# Nanobody variants against Enquatrovirus Gp48

The target is Gp48 from Enquatrovirus: MNRITEEHIDSIIEGVYYFNMAKAVENEAVLIPEDHLKALSTTTVCALVLSNGFTITGKSACVDPNTFNEELGKKYAYEQAVDKVWELEGYLLKQNLHEKTQSQEMLKGFLQDDNCEGGGCKI

The starting nanobody, numbered sequentially rather than by an antibody scheme: QLQLVESGGGLVQAGGSLRLSCTASGSFLRMGWFRQGPGKEREFVAYIYWEGGSTRYADSVKGRFTISRDNAKNTLYLQMNSLKSEDTAVYYCAAQGLYAPRFNVWGKGTRVTVSS

Modelled complex:
Amino acid sequence: MNRITEEHIDSIIEGVYYFNMAKAVENEAVLIPEDHLKALSTTTVCALVLSNGFTITGKSACVDPNTFNEELGKKYAYEQAVDKVWELEGYLLKQNLHEKTQSQEMLKGFLQDDNCEGGGCKI
Amino acid sequence: QLQLVESGGGLVQAGGSLRLSCTASGSFLRMGWFRQGPGKEREFVAYIYWEGGSTRYADSVKGRFTISRDNAKNTLYLQMNSLKSEDTAVYYCAAQGLYAPRFNVWGKGTRVTVSS
């Protein structure tokens, strides 16, 4: 059976990186409202680099500012990022199976070679 | 530095139960159990995301094995029930560090032997 395994997901992740969203925005902007910086300061982003060079991000979705810590933010952001990898790999598997089926049906039509009566084949 | 110490392996009759323990020092994203049977490649058994608690199991152990954790003791558990001869293996505790793309820290292993 063609299915996606944990081993496969692990095998395609090549790099894991983190950054704080407020620090990233401060590098790019001159004037930022204090309440925006405070809101961004508890958001951790995880970036994954996949074996094909594709990048995925996740972020901490819910963090209590009274108990925020950077380590906890990294853990949640990583989990969200990996969930996105699972979703993308699921789509890719479905698309690959779909294309395989279409190639097999086109080959059947070509090998029959005797008519095209609305079956989509070529002569 | 992340370190792992397993315990709880032994000899058990088929249909029996064992509980494995693994005490960790340090910080990590997830912990899990892997096993290597005689003449076989190391294979995945189960893992848990440490903070979120989400779990995954190999199909061969679903419904028989339960992975759990004790955050206060920084200890991972594997409850193994309804053991079969096919479960005979060295069981390894493993952890994934914060910046690692996969499980990268391994214990020495604990032997589980299931006799029929």

All structures and changes in binding described here are computational predictions, not experimental observations.

## Around target Glu6, Asp10 and Tyr18

Q: What happens when binder Arg30, in CDR1, changes to Asn?

A: The mutant is predicted to bind worse than the parent sequence, meaning the best design so far. Arg30 forms a salt bridge with Asp10 on a target helix. The mutant cannot be placed reliably, so its contacts are unknown, but a short, neutral Asn cannot supply that charge pairing.

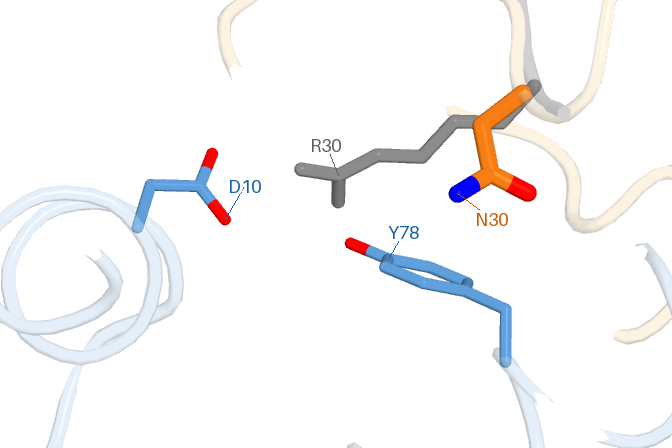
Arg30 to Asn is overlaid on the parent's pose, with the old side chain gray, the new one orange, and target Asp10 and Tyr78 blue. Throughout, dashed lines are the polar contacts of just the one model drawn; the text counts only contacts that most of the models share.

Q: What about changing Arg56 to Lys, just past CDR2, together with Tyr99 to Ile in CDR3?

A: The predicted effect is negative. Arg56 rests against target Glu6, while Tyr99 lies against target Tyr18 and hydrogen-bonds to Lys74. Lys keeps the charge of Arg, whereas Ile has neither the ring nor the hydroxyl of Tyr. With two changes and no dependable structure, neither can be singled out.

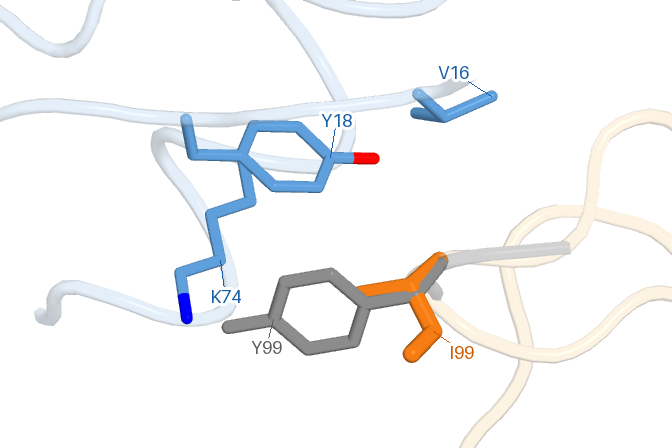
Tyr99 to Ile is overlaid on the parent's pose beside target Val16, Tyr18 and Lys74.

## CDR1 and the base of CDR3

Q: How does the binder fare with Leu29 to Glu?

A: It comes out behind in the prediction. Leu29 nestles against Lys75 and Tyr78 on a target helix. Glu might seem a partner for the lysine, but no convincing complex emerges. The site probably favors nonpolar contact with the lysine's carbon chain and the tyrosine ring.

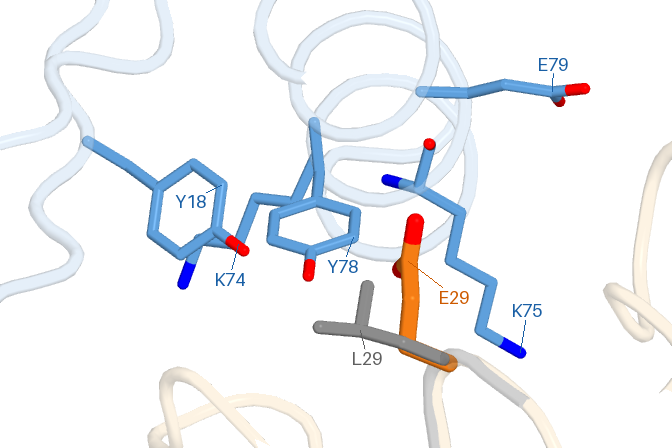
Leu29 to Glu is superimposed on the parent near target Lys74, Lys75, Tyr78 and Glu79.

Q: And Leu29 to Trp?

A: This mutant is also predicted to bind worse. Its placement is uncertain, but the bulky indole may not fit where Leu meets target Lys75 and Tyr78. Together, the two replacements suggest that size and shape matter here as well as nonpolar character.

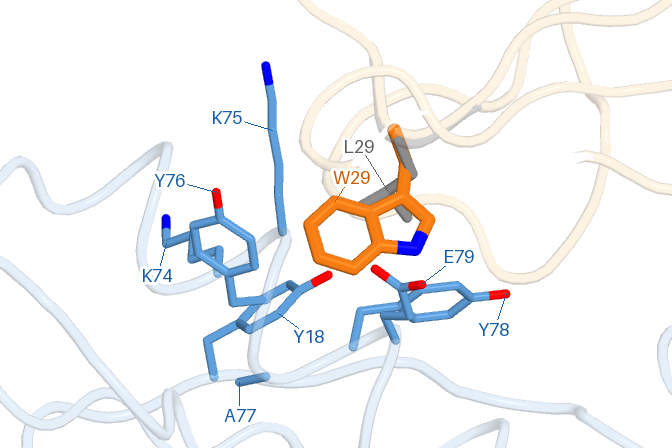
Leu29 to Trp is superimposed on the parent beside target Tyr18 and Lys74 through Glu79.

Q: What follows from changing Ser27 to Tyr in the same loop?

A: The modelled interface deteriorates. Ser27 hydrogen-bonds to target Glu71. Tyr also has a hydroxyl but holds it much farther from the backbone, plausibly overshooting that partner. There is no reliable mutant structure to confirm this.

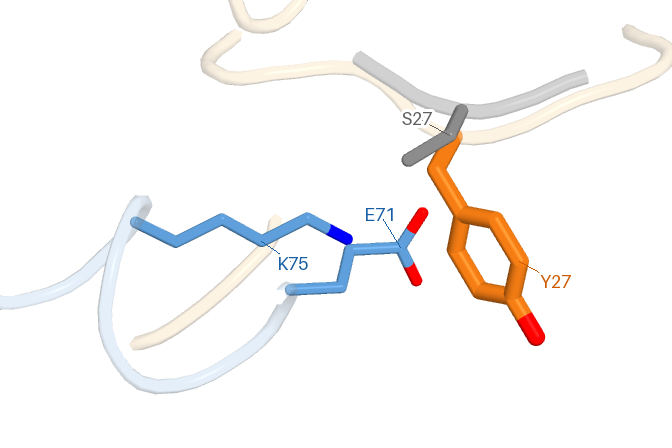
Ser27 to Tyr appears in the parent's pose with target Glu71 and Lys75.

Q: What is the effect of Arg30 to Phe?

A: The predicted effect is negative, and the binding geometry is unresolved. Phe offers bulk but no charge for target Asp10. Since both polar Asn and aromatic Phe fall short, the salt bridge is probably what counts.

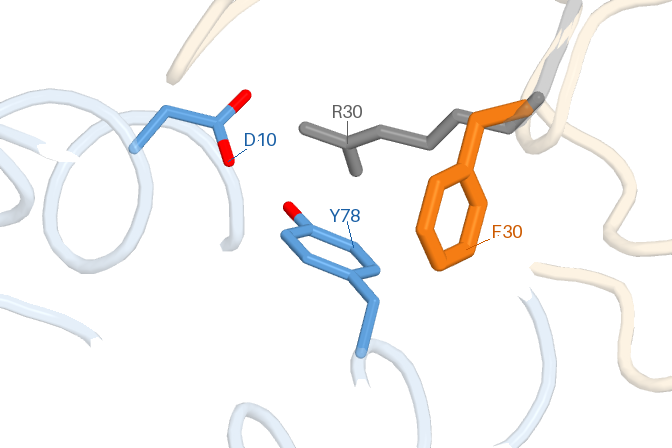
Arg30 to Phe is overlaid on the parent's pose near target Asp10 and Tyr78.

Q: How does Gln96 to Val, at the start of CDR3, compare?

A: It comes out behind in the prediction. Gln96 hydrogen-bonds to target Tyr78, which the short hydrocarbon side chain of Val cannot do. That loss is a likely cause, although the mutant's own contacts remain uncertain.

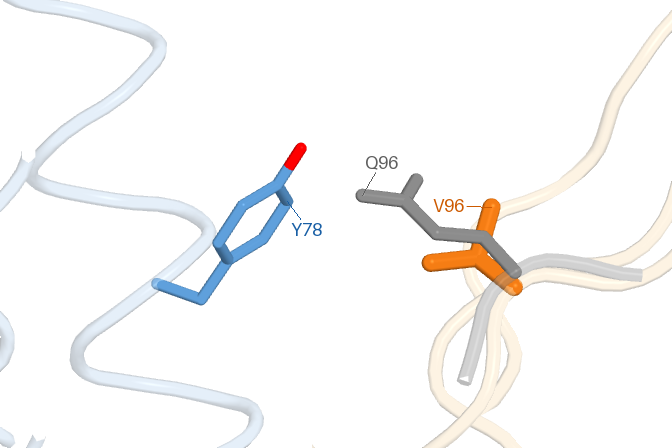
Gln96 to Val is superimposed on the parent beside target Tyr78.

Q: Back in CDR1, what does Phe28 to Asp do?

A: The mutant is predicted to bind worse and has no trustworthy placement. Phe28 only grazes target Lys75, so direct contacts do not explain the result. The ring may help shape the loop that presents Ser27, Leu29 and Arg30.

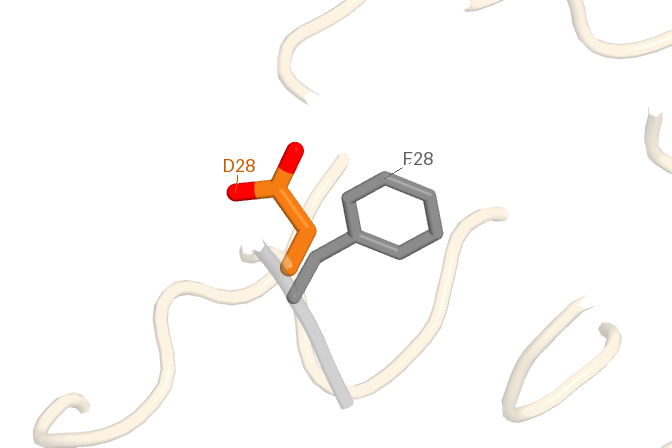
Phe28 to Asp is shown with no target residue near enough to draw.

## CDR3, CDR2 and the neighboring framework

Q: Suppose Arg56 to Lys is paired with Tyr99 to Phe. What results?

A: The modelled interface deteriorates, with no clear binding arrangement. Phe keeps a ring that could meet target Tyr18 but lacks the hydroxyl for Lys74. Lys56 might also replace Arg poorly against target Glu6. Because both double mutants so far contain it, neither shows that position 99 needs Tyr.

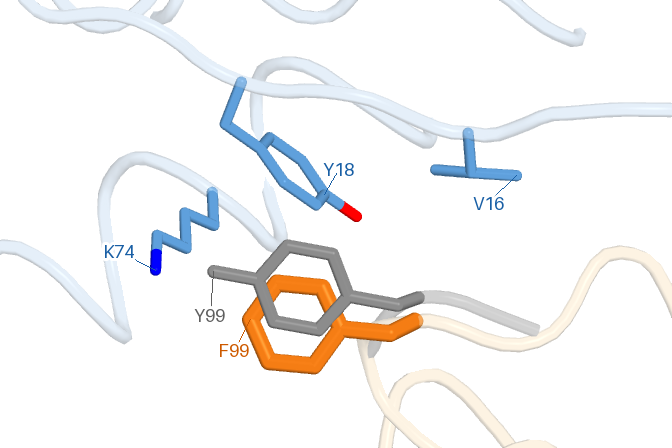
Tyr99 to Phe appears in the parent's pose with target Val16, Tyr18 and Lys74.

Q: What happens with Phe103 to Arg, late in CDR3?

A: The predicted effect is negative. Phe103 makes only glancing contact with target Asp10. Arg could in principle pair with that acid, but the model settles on no reliable complex. The contacts leave this unexplained, though Phe may support the loop's fold.

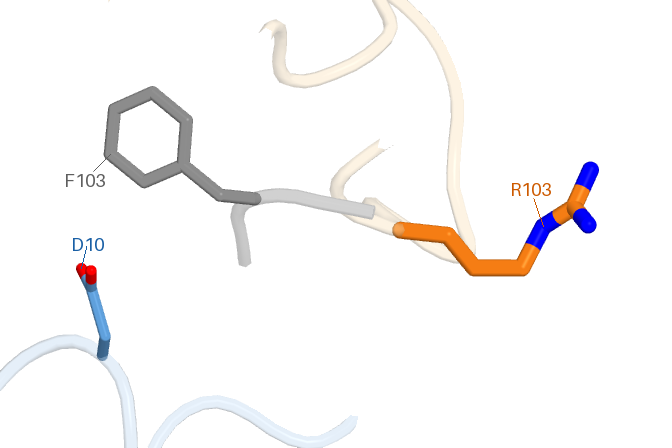
Phe103 to Arg is overlaid on the parent's pose next to target Asp10.

Q: How does Ser54 to Gly in CDR2 turn out?

A: It is predicted to bind worse. Ser54 hydrogen-bonds to target Glu79. Gly removes the hydroxyl and makes the backbone more flexible. Either could hurt, and the mutant's structure is too uncertain to tell which.

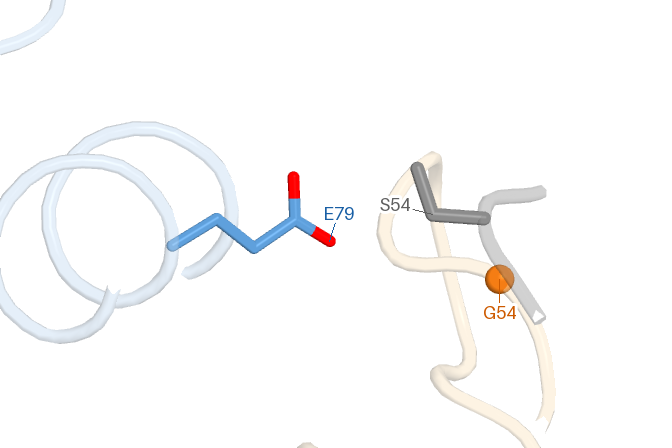
Ser54 to Gly is shown beside target Glu79.

Q: What if Arg30 to Val is combined with Tyr47 to Asn, just before CDR2?

A: The pair comes out behind in the prediction, without a dependable structure. Val cannot form the salt bridge to target Asp10, and Asn lacks the ring that Tyr47 lays against target Glu6. This fits the other Arg30 results but does not isolate Tyr47's contribution.

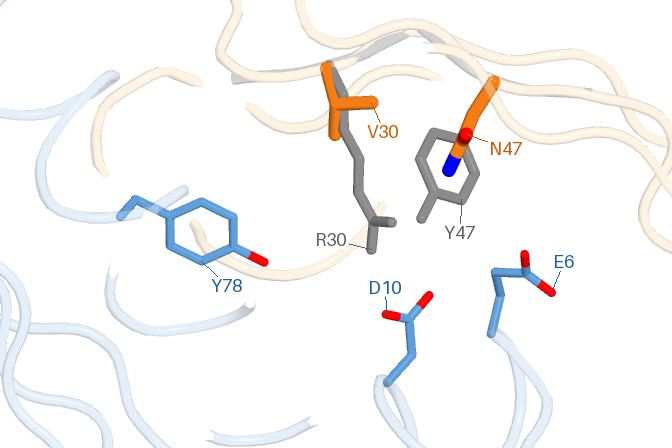
Arg30 to Val and Tyr47 to Asn are superimposed on the parent near target Glu6, Asp10 and Tyr78.

Q: What comes of Gly52 to Ser in CDR2, together with Tyr99 to Gln?

A: This mutant is predicted to bind far better, and it replaces the starting design as the parent sequence. Gly52 hardly reaches target Glu79, whereas Ser52 hydrogen-bonds to it. Gln99 still lies against target Tyr18 but loses the bond to Lys74. Elsewhere, binder Arg56 gains contact with target Trp86, and binder Leu98 with target Glu71.

A small hydroxyl suits a nearby carboxylate, and the slimmer Gln may let the binder settle differently. Neither change is tested alone, so the gain belongs to the pair.

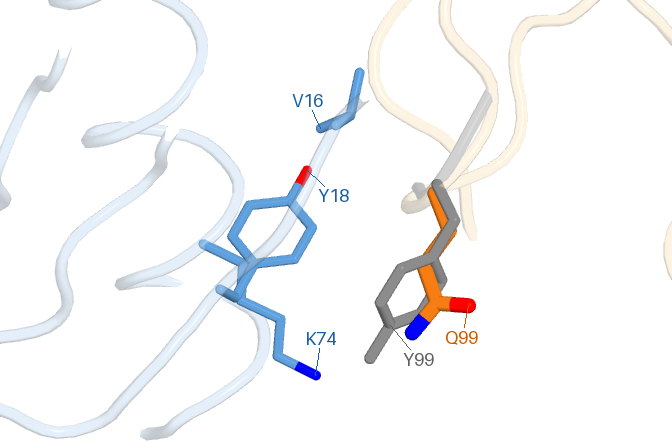
Tyr99 to Gln is shown with target Val16, Tyr18 and Lys74.

## The target's Glu79 helix and Tyr18 strand

Q: How does this parent sequence respond to Tyr49 to Phe in CDR2 plus Leu98 to Asp in CDR3?

A: The mutant is predicted to bind far worse and is set aside. In the parent, Tyr49 sits against target Tyr78 and Glu79. Leu98 touches target Glu71 and Lys75, and its backbone hydrogen-bonds to Tyr18. Asp would shrink that nonpolar surface and put a negative charge near Glu71. However, no reliable complex emerges, and this mutant alone cannot separate the two changes.

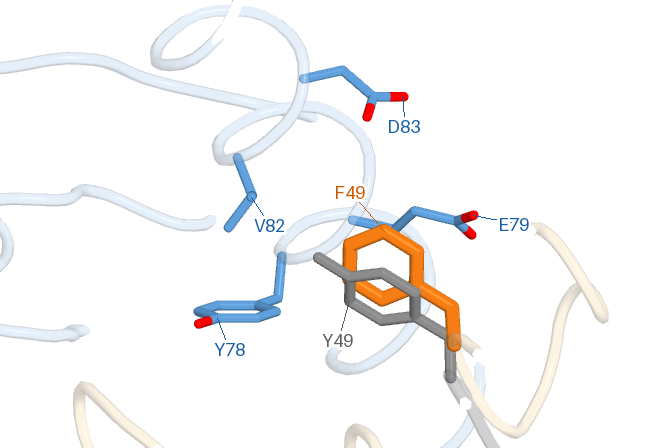
Tyr49 to Phe is shown among target Tyr78, Glu79, Val82 and Asp83.

Q: What does Tyr49 to Phe do by itself?

A: The modelled interface improves, and the change is kept. Phe49 retains the contacts with target Tyr78 and Glu79, so the ring appears sufficient. The gains lie elsewhere: binder Arg30 meets target Tyr78, Ser54 hydrogen-bonds to target Glu79 as it does in the starting design, and Arg56 forms a salt bridge with target Asp83.

Removing the hydroxyl may allow a closer fit against the helix. The result also points to Leu98 to Asp as the likely problem in the preceding mutant.

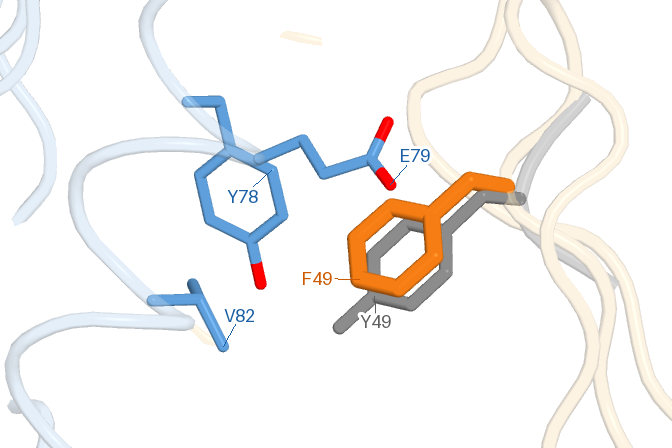
Tyr49 to Phe is shown against target Tyr78, Glu79 and Val82.

Q: With Phe49 in place, what is the effect of Glu51 to Ala in CDR2?

A: The mutant comes out ahead in the prediction and becomes the parent sequence. Glu51 lies against target Leu72, Lys75 and Tyr76 and forms a salt bridge with Lys75. Ala51 still touches Lys75 and Tyr76, and its backbone gains a hydrogen bond to Tyr76. The salt bridge and Leu72 contact disappear, as does binder Ser54's bond to target Glu79.

A partly buried charge must shed water, and a salt bridge does not always repay that cost. Ala may avoid the penalty while letting the backbone approach Tyr76.

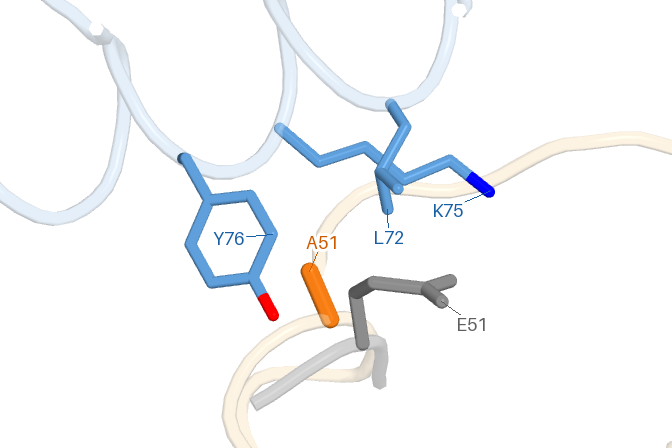
Glu51 to Ala is shown with target Leu72, Lys75 and Tyr76.

Q: What happens when Pro101 in CDR3 changes to Glu?

A: The predicted effect is negative, so Pro stays. Pro101 rests on target Ile13 and Glu14, where a strand begins. Glu101 keeps those contacts and reaches Gly15 and Val16, while binder Gln99 regains a contact with target Tyr18 that the parent lacks. The added contacts do not explain the decline. Lost loop rigidity or repulsion from Glu14 may outweigh them.

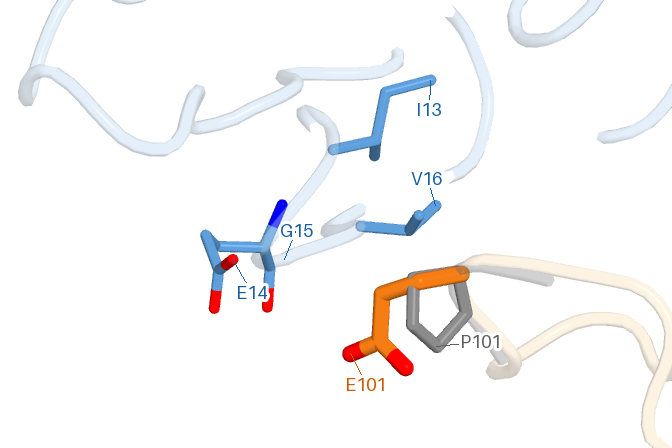
Pro101 to Glu is shown along target Ile13, Glu14, Gly15 and Val16.

## The whole interface

The best design carries Tyr49 to Phe, Glu51 to Ala, Gly52 to Ser and Tyr99 to Gln, and is predicted to bind far better than the start.

Its sequence is: QLQLVESGGGLVQAGGSLRLSCTASGSFLRMGWFRQGPGKEREFVAYIFWASGSTRYADSVKGRFTISRDNAKNTLYLQMNSLKSEDTAVYYCAAQGLQAPRFNVWGKGTRVTVSS

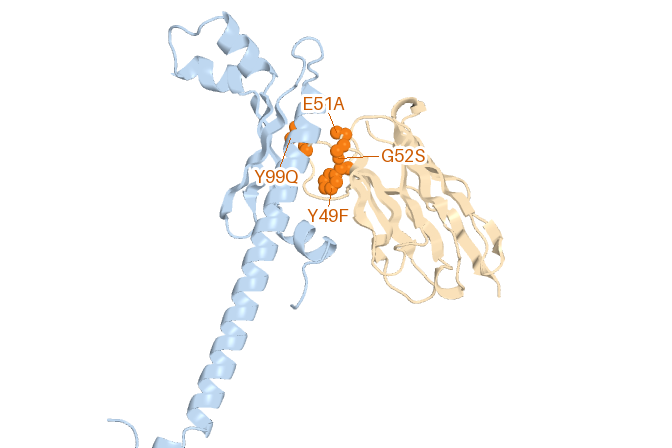
The final complex shows the target in pale blue and the binder in pale orange, with side chains that differ from the start as orange spheres.

Along the target helix from Glu71 to Glu79, the predictions favor nonpolar binder side chains of fitting size: Leu29, Phe49, Ala51 and Leu98. Neutral polar groups surround them, with Ser27 bonding to target Glu71 and Lys75, Ser52 to Glu79, and Gln96 to Tyr78. Ser52 and Gln99 are supported only as a pair.

The target's acidic patches favor arginine. Binder Arg30 pairs with Asp10, Arg56 pairs with Glu6 and Asp83, and Arg102 bonds to the backbone of Asp10 and Ile13. In the model, binder Phe44 and Tyr47 also cover target Glu6, and binder Asp59 pairs with target Arg3.

The predictions discourage removing the charge at binder position 30, placing large aromatics at 27 or 29, and introducing acids at 28, 29, 101 and probably 98. They also favor keeping Phe28, Ser54 and Phe103, even though these make little direct contact in the final complex.